Scientist: The target is DNA-directed RNA polymerases II and V subunit 8A-like from Cucurbita, possibly just one domain of it: MVELLFDDIFKIERLNPDGKKFDKVTRIEAKSEKFDMFMHLDINTEIYNLKEGEKFSMALAPTLNLDGTPDTGYFLQGNRKSLADRYEYVMHGKLFRISESSGHGGKAEIDASFGGLLMMLKGDPSHCSKFELDQRLFLLIRKV

The starting binder is this nanobody: EVQLVESGGGLVQAGGSLRLSCVASGISVEYFLFAWYRQPPGNERDWVATIAKGRTAYADSVKGRFTVSRDNAKNTLYLQMNSLEPEDTATYYCWDQTFEIWGQGTLVTVSS

Predicted structure:
Amino acid sequence: MVELLFDDIFKIERLNPDGKKFDKVTRIEAKSEKFDMFMHLDINTEIYNLKEGEKFSMALAPTLNLDGTPDTGYFLQGNRKSLADRYEYVMHGKLFRISESSGHGGKAEIDASFGGLLMMLKGDPSHCSKFELDQRLFLLIRKV
Amino acid sequence: EVQLVESGGGLVQAGGSLRLSCVASGISVEYFLFAWYRQPPGNERDWVATIAKGRTAYADSVKGRFTVSRDNAKNTLYLQMNSLEPEDTATYYCWDQTFEIWGQGTLVTVSS
């Protein structure tokens, strides 16, 4: 079974405070239930409708292969079962920044881009230890 | 390397039908977001339709006339265009959101 980089349930607190008119992309602000992470995430809401107050499960994974083997790129071959089959909305992208505050009470910030759609994930560094700079990853969402 | 290759364009009379194909390589059509755009002669590129994980959305100007679909075995997207009008004359492009790759386009001309 693939080891996830992150897995939590988020509740949407705000939608699109600075709306960009690019194919109905919406920025969501959300907070997670298990790890108390704060997130900004750009979503194509024309195809995947999300509303304030809704909850969704989000996973970050290094591969869609269920056995954890690396993908040979950003695509699946054949009719193999995939982690993506368990979710409703999937993006592929690259983690481009990891930053941490030093000292007591510091926070970690993880930034990734999924074809120009941005994710910022922020919270306790102890929940961010599996991320590596420049790694490619999949973002997977389903409503709960 | 991700590539998108459109085909199926041509000359058709108003009221006719045409099916466009977009063959993808380097990225699965099953899971990722793809869209069709069109560029009428002398005009800007307009969004036509989007498909992701079996969900679809359409521009108002084409709803009920155009249908986007996919064939996972061939890794190919389709745009079925029915009840074509001269205003549908354009170069049609397939687009991949993940890498923001465009195909080279296929020309559709609808004569009155």

Numbering runs sequentially along each chain, without an antibody scheme. How does the nanobody sit?

Colleague: All structures and binding effects here are predicted from computed interfaces, not measured. In CDR1, Y31 rests against target S82, A84 and D85, while F32 covers target strand residues V90, H92 and F138. CDR2 gathers around target I47 and hydrogen-bonds to nearby backbone, and framework W47 touches target E46. CDR3 lies along target H92, F114 and G115.

Scientist: What does W to M at position 95 do in the binder's CDR3?

Colleague: It is predicted to be damaging. W95 has no stable contact with the target, yet the mutant cannot be placed reliably. The contacts don't explain this, though the large ring may support the nanobody's own structure.

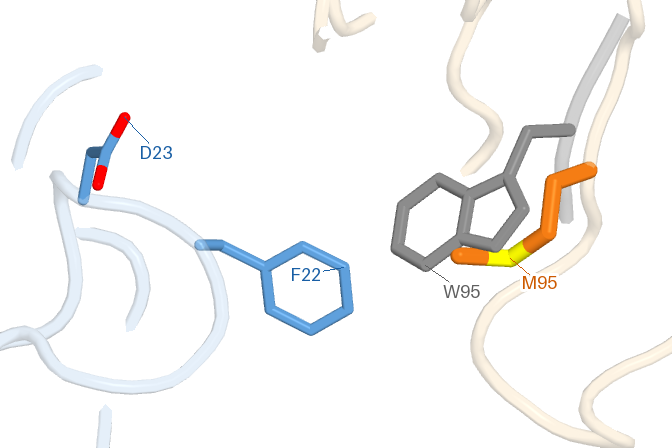
W to M at position 95 is shown with target F22 and D23, with the old side chain gray, the new one orange and target residues blue. Only one of the repeated predictions is pictured each time, with dashes for its possible hydrogen bonds; the text goes by what most predictions agree on, which may be fewer bonds.

Scientist: And Y to H at position 31, in CDR1?

Colleague: That is also predicted to be damaging. Tyrosine packs against target S82, A84 and D85 and hydrogen-bonds to D85, whereas histidine yields no dependable pose. The shorter side chain may be unable to span that patch.

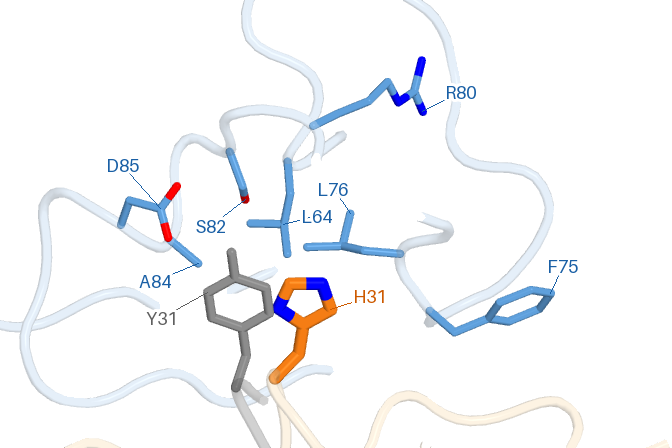
Y to H at position 31 is overlaid on the template's pose, with target residues including S82, A84 and D85.

Scientist: What about L to V at position 33?

Colleague: The prediction is that it is damaging. This CDR1 residue trades target N44 for I47 and Y89. Binder F32 gains target L64, and binder Q97 gains hydrogen bonds to target N44 and Y89, but binder R55 loses its bond to the target's E88 backbone. The shorter, branched valine may shift the fit unfavorably despite the added contacts.

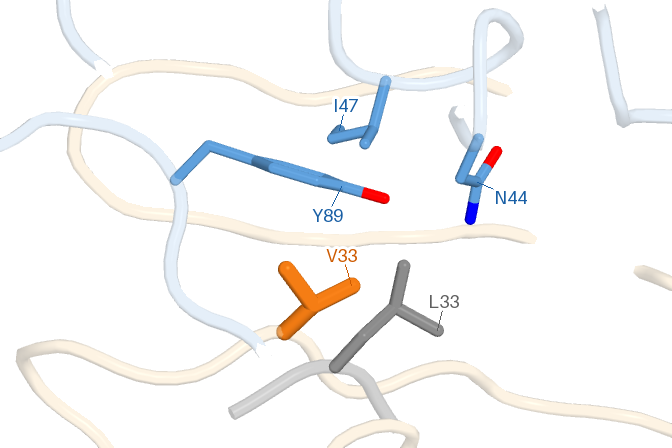
L to V at position 33 is shown with target N44, I47 and Y89.

Scientist: And L to R at position 33?

Colleague: Arginine is predicted to be severely damaging. Leucine leans on target N44, but this mutant has no reliable placement. A long, charged side chain probably fits poorly near target I47 and Y89.

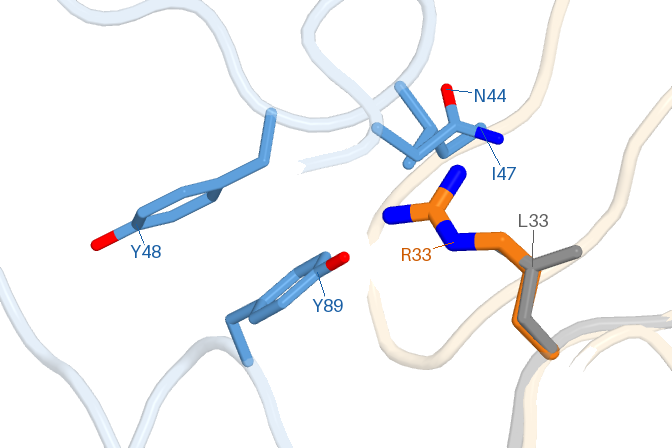
L to R at position 33 is overlaid on the template's pose, with target N44, I47, Y48 and Y89.

Scientist: In CDR2, how does K to E at position 53 fare?

Colleague: It is predicted to be very damaging. Lysine donates a hydrogen bond to the target's A84 backbone, and with glutamate the pose becomes uncertain. Glutamate cannot donate that bond, and target D85 and E88 may repel it.

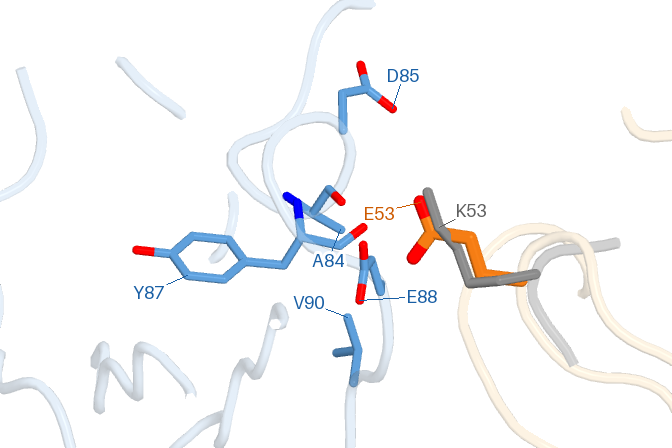
K to E at position 53 is shown with target A84, D85, Y87 and E88.

Scientist: What happens with L to D at position 33?

Colleague: A strongly damaging effect is predicted. Leucine's contact with target N44 gives way to no clear binding arrangement. Since arginine fares similarly, partly burying either charge here seems costly.

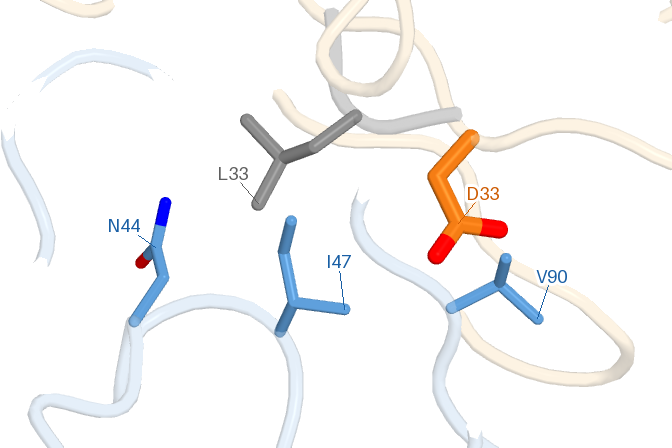
L to D at position 33 is shown with target N44, I47 and V90.

Scientist: And F to H at position 99, in CDR3?

Colleague: This is predicted to be advantageous, and the mutant becomes the template. Phenylalanine only grazes target H92 and R136, and histidine holds no lasting contact. Elsewhere, binder K53 gains a hydrogen bond to the backbone of target Y87, and binder Q97 to that of target G115. The benefit therefore looks indirect, perhaps reflecting how the loop settles.

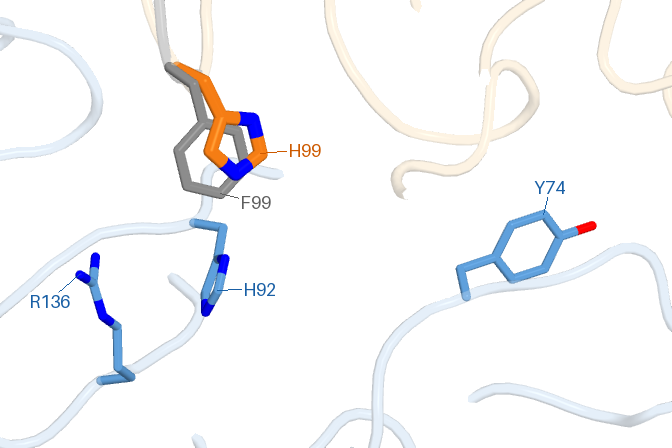
F to H at position 99 is shown with target Y74, H92 and R136.

Scientist: What does E to G at position 30 do?

Colleague: It is predicted to be damaging. Glutamate sits near the like charge of target D85, while glycine has no persistent contact. Although that repulsion goes, binder K53 loses its hydrogen bonds to the target backbone at A84 and Y87. Glycine's flexibility may loosen CDR1 and disturb its neighbor.

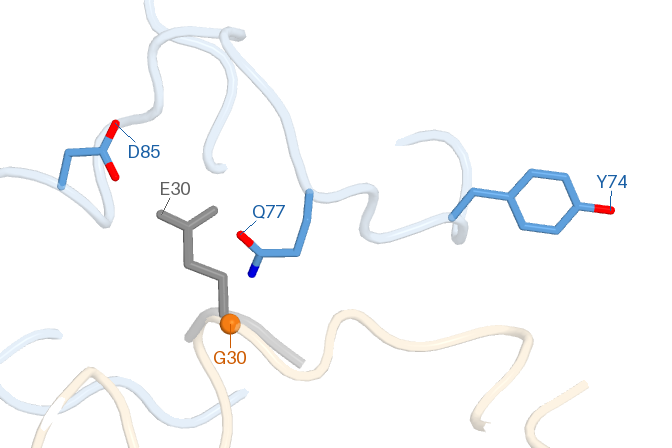
E to G at position 30 is shown with target Y74, Q77 and D85.

Scientist: How about T to A at position 98?

Colleague: Alanine is predicted to be highly damaging. Threonine lies against target H92, and the mutant has no trustworthy pose. Alanine may offer too little, in either packing or hydrogen bonding, to hold CDR3 there.

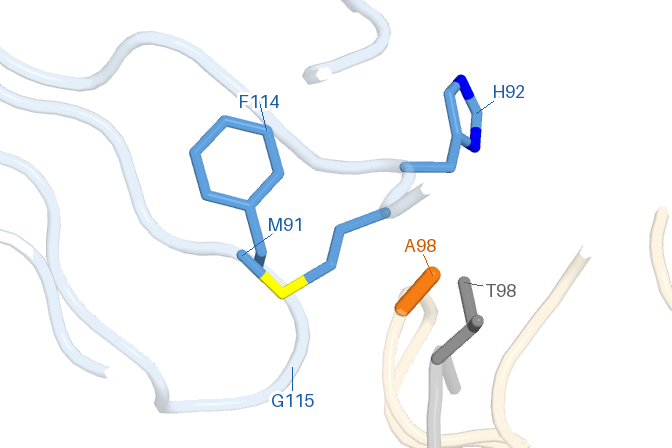
T to A at position 98 is shown with target M91, H92, F114 and G115.

Scientist: What does Y to H at position 31 do on this template?

Colleague: Here it is predicted to be severely damaging. Tyrosine still contacts target S82, A84 and D85, and histidine again leaves the placement unresolved. Binder H99 apparently doesn't compensate.

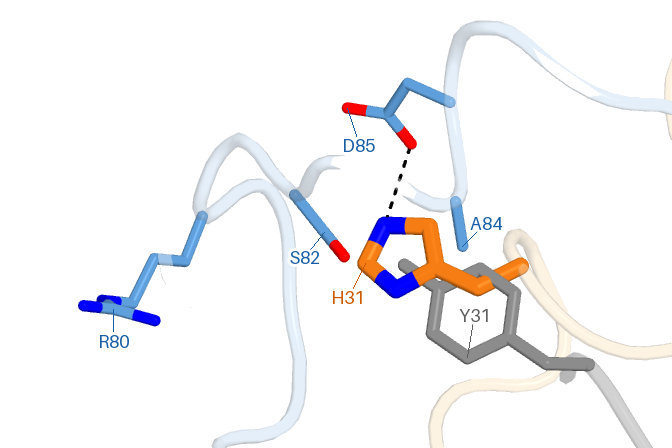
Y to H at position 31 is shown with target R80, S82, A84 and D85.

Scientist: And K to R at position 53?

Colleague: That is predicted to be very damaging. Lysine hydrogen-bonds to the target backbone at A84 and Y87, while arginine gives no convincing pose. Positive charge alone seems insufficient, as arginine's broad, flat tip may not fit where lysine's compact one does.

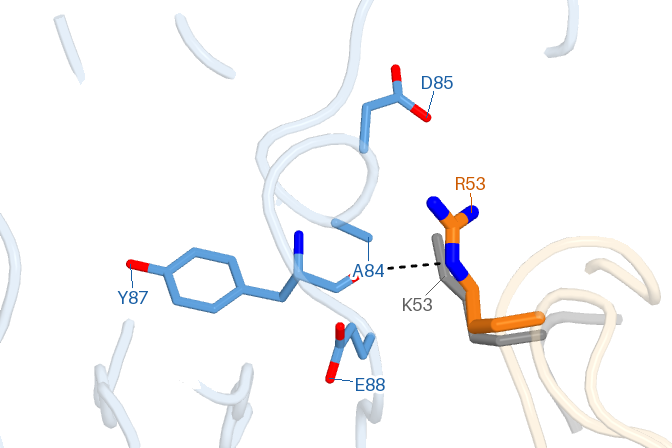
K to R at position 53 is shown with target A84, D85, Y87 and E88.

Scientist: What about A to L at position 52?

Colleague: Leucine is predicted to be advantageous and joins H99 in the template. It keeps alanine's contact with target I47 and also reaches target Y89. Binder R55 loses its hydrogen bond to the target's E88 backbone, but fuller hydrophobic packing plausibly outweighs that.

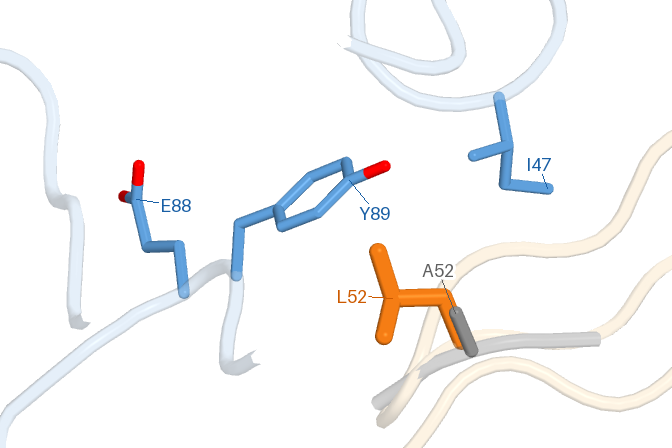
A to L at position 52 is shown with target I47, E88 and Y89.

Scientist: With binder L52 in place, how does Y to H at position 31 fare?

Colleague: Once more it is predicted to be damaging. Histidine touches only target A84, giving up the packing against target S82 and D85 and the hydrogen bond to D85. That suggests tyrosine's reach and hydroxyl suit this patch.

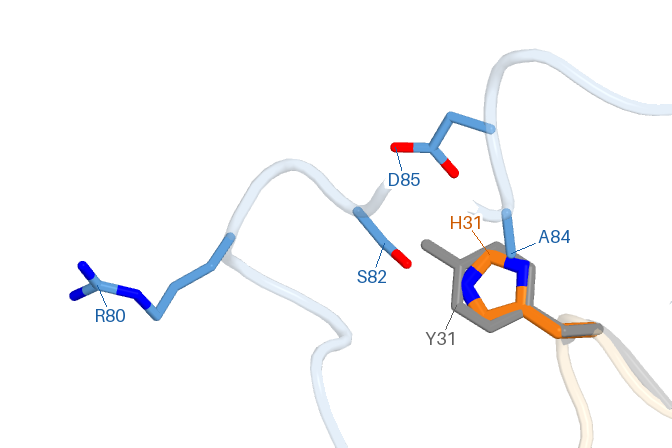
Y to H at position 31 appears beside target R80, S82, A84 and D85.

Scientist: And L to M at position 33?

Colleague: It is predicted to be tolerated, with essentially no change, so the template keeps leucine. Methionine retains target N44 and adds Y89, while binder F32 loses target M91 and binder Q97 loses target L117. These shifts may cancel, and an uncharged side chain with leucine's reach seems sufficient.

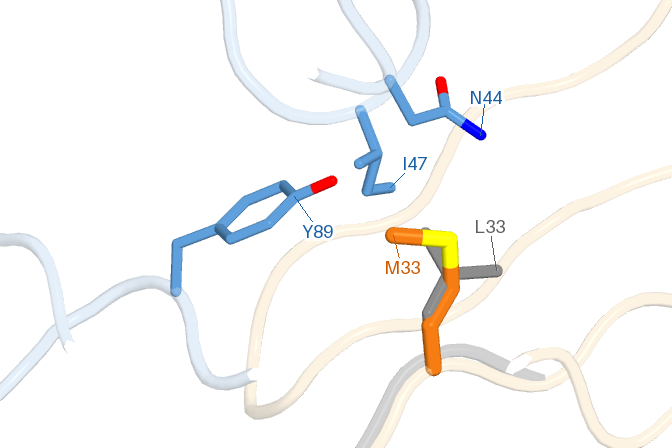
L to M at position 33 is shown with target N44, I47 and Y89.

Scientist: What happens with T to P at position 98?

Colleague: A damaging effect is predicted. Proline preserves the packing against target H92 but loses the backbone-to-backbone hydrogen bond with target G115. It lacks an amide hydrogen and restricts the backbone, either of which could explain the loss.

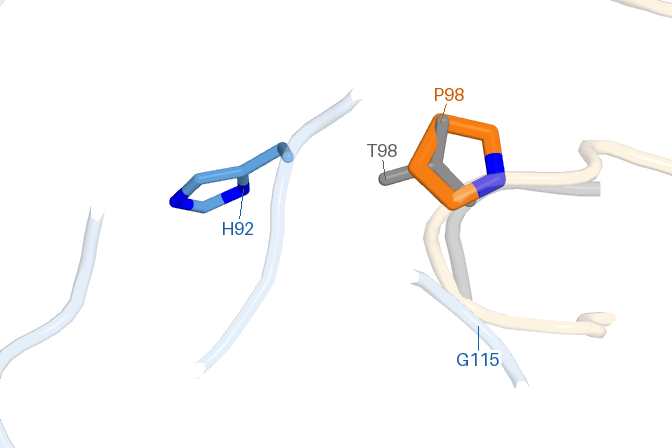
T to P at position 98 is shown with target H92 and G115.

Scientist: And T to S at position 98?

Colleague: This mutation is predicted to be advantageous and enters the template. Serine keeps the packing against target H92 and the backbone bond with target G115, and adds a hydrogen bond to H92's backbone. Binder H99 now touches and hydrogen-bonds to target H92, and binder F32 reaches target L64, although binder Q97 loses its bond to target G115. Dropping threonine's methyl may let the hydroxyl settle closer.

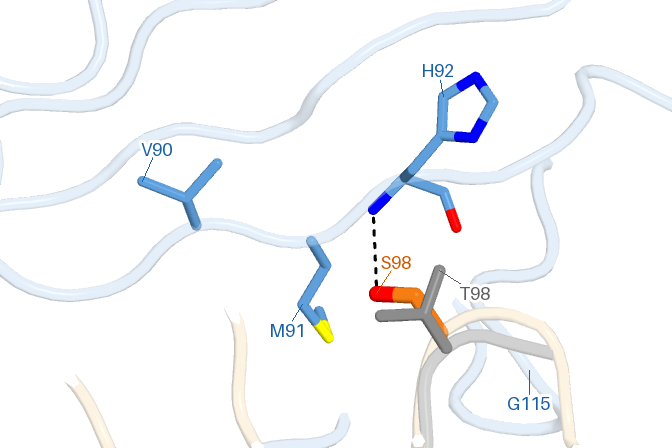
T to S at position 98 is shown with target V90, M91, H92 and G115.

Scientist: How about E to Q at position 100?

Colleague: Glutamine is predicted to be tolerated, making little difference, and the template keeps glutamate. Both rest against target G115. Glutamine adds a hydrogen bond to its backbone, which may merely replace a bond to water.

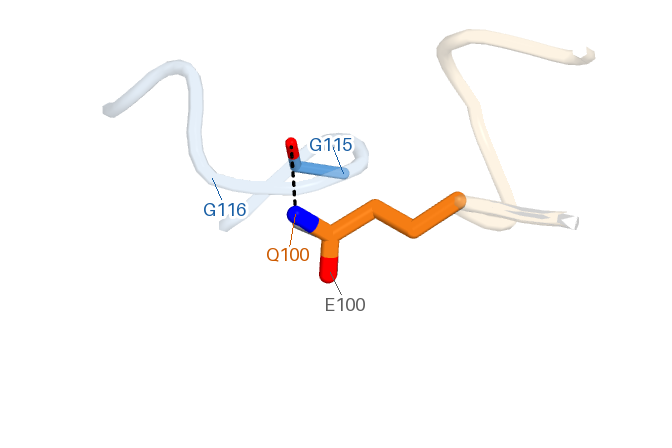
E to Q at position 100 is shown with target G115 and G116.

Scientist: What does K to L at position 53 do?

Colleague: It is predicted to be damaging. Leucine preserves lysine's packing against target E88 but cannot make the hydrogen bonds to the target backbone at A84 and Y87. Lysine's amino group therefore seems to matter beyond its hydrocarbon stem.

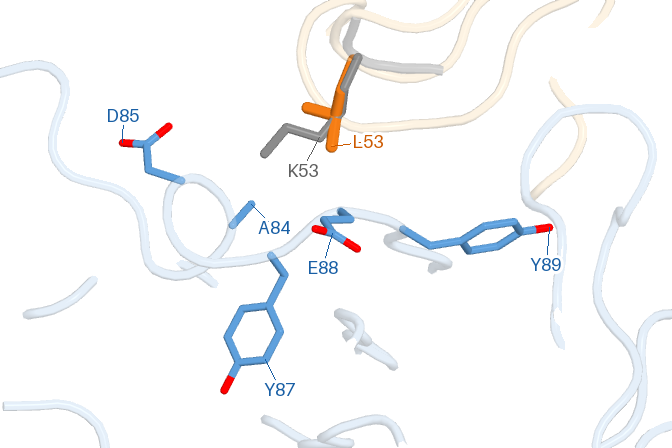
K to L at position 53 is shown with target A84, D85, Y87, E88 and Y89.

Scientist: Which design comes out best overall?

Colleague: The one carrying F to H at position 99, A to L at position 52 and T to S at position 98. Together they are predicted to be highly advantageous over the start, and the interface is modelled with confidence. Its sequence is: EVQLVESGGGLVQAGGSLRLSCVASGISVEYFLFAWYRQPPGNERDWVATILKGRTAYADSVKGRFTVSRDNAKNTLYLQMNSLEPEDTATYYCWDQSHEIWGQGTLVTVSS

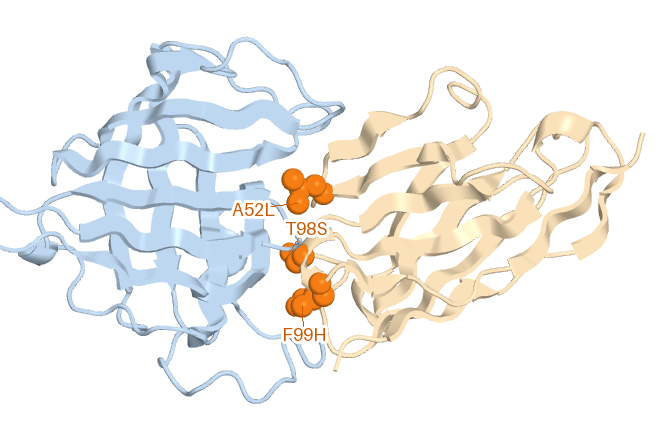
The whole final complex shows the target in pale blue and the binder in pale orange, with side chains that differ from the start as orange spheres.

Scientist: So what does this target want from a binder?

Colleague: The predictions favor hydrophobic packing combined with hydrogen bonds to the target's backbone. In CDR1, they favor tyrosine at 31 against target S82, A84 and D85, and leucine or methionine at 33 beside target N44. Binder F32 covers the patch around target V90 and F138, though no mutant tests it.

In CDR2, they favor leucine at 52 against target I47 and Y89, and lysine at 53 for the target backbone at A84 and Y87. Binder R55, also untested, forms a salt bridge with target E88. In CDR3, they favor a small hydroxyl-bearing serine at 98 and histidine at 99, both engaging target H92, while 100 accepts glutamate or glutamine.

They argue against charge or valine at 33, histidine at 31, alanine or proline at 98, and replacing lysine at 53, even with arginine. They also disfavor glycine at 30 and methionine at 95, so a binder residue without a helpful target contact is not necessarily free to change.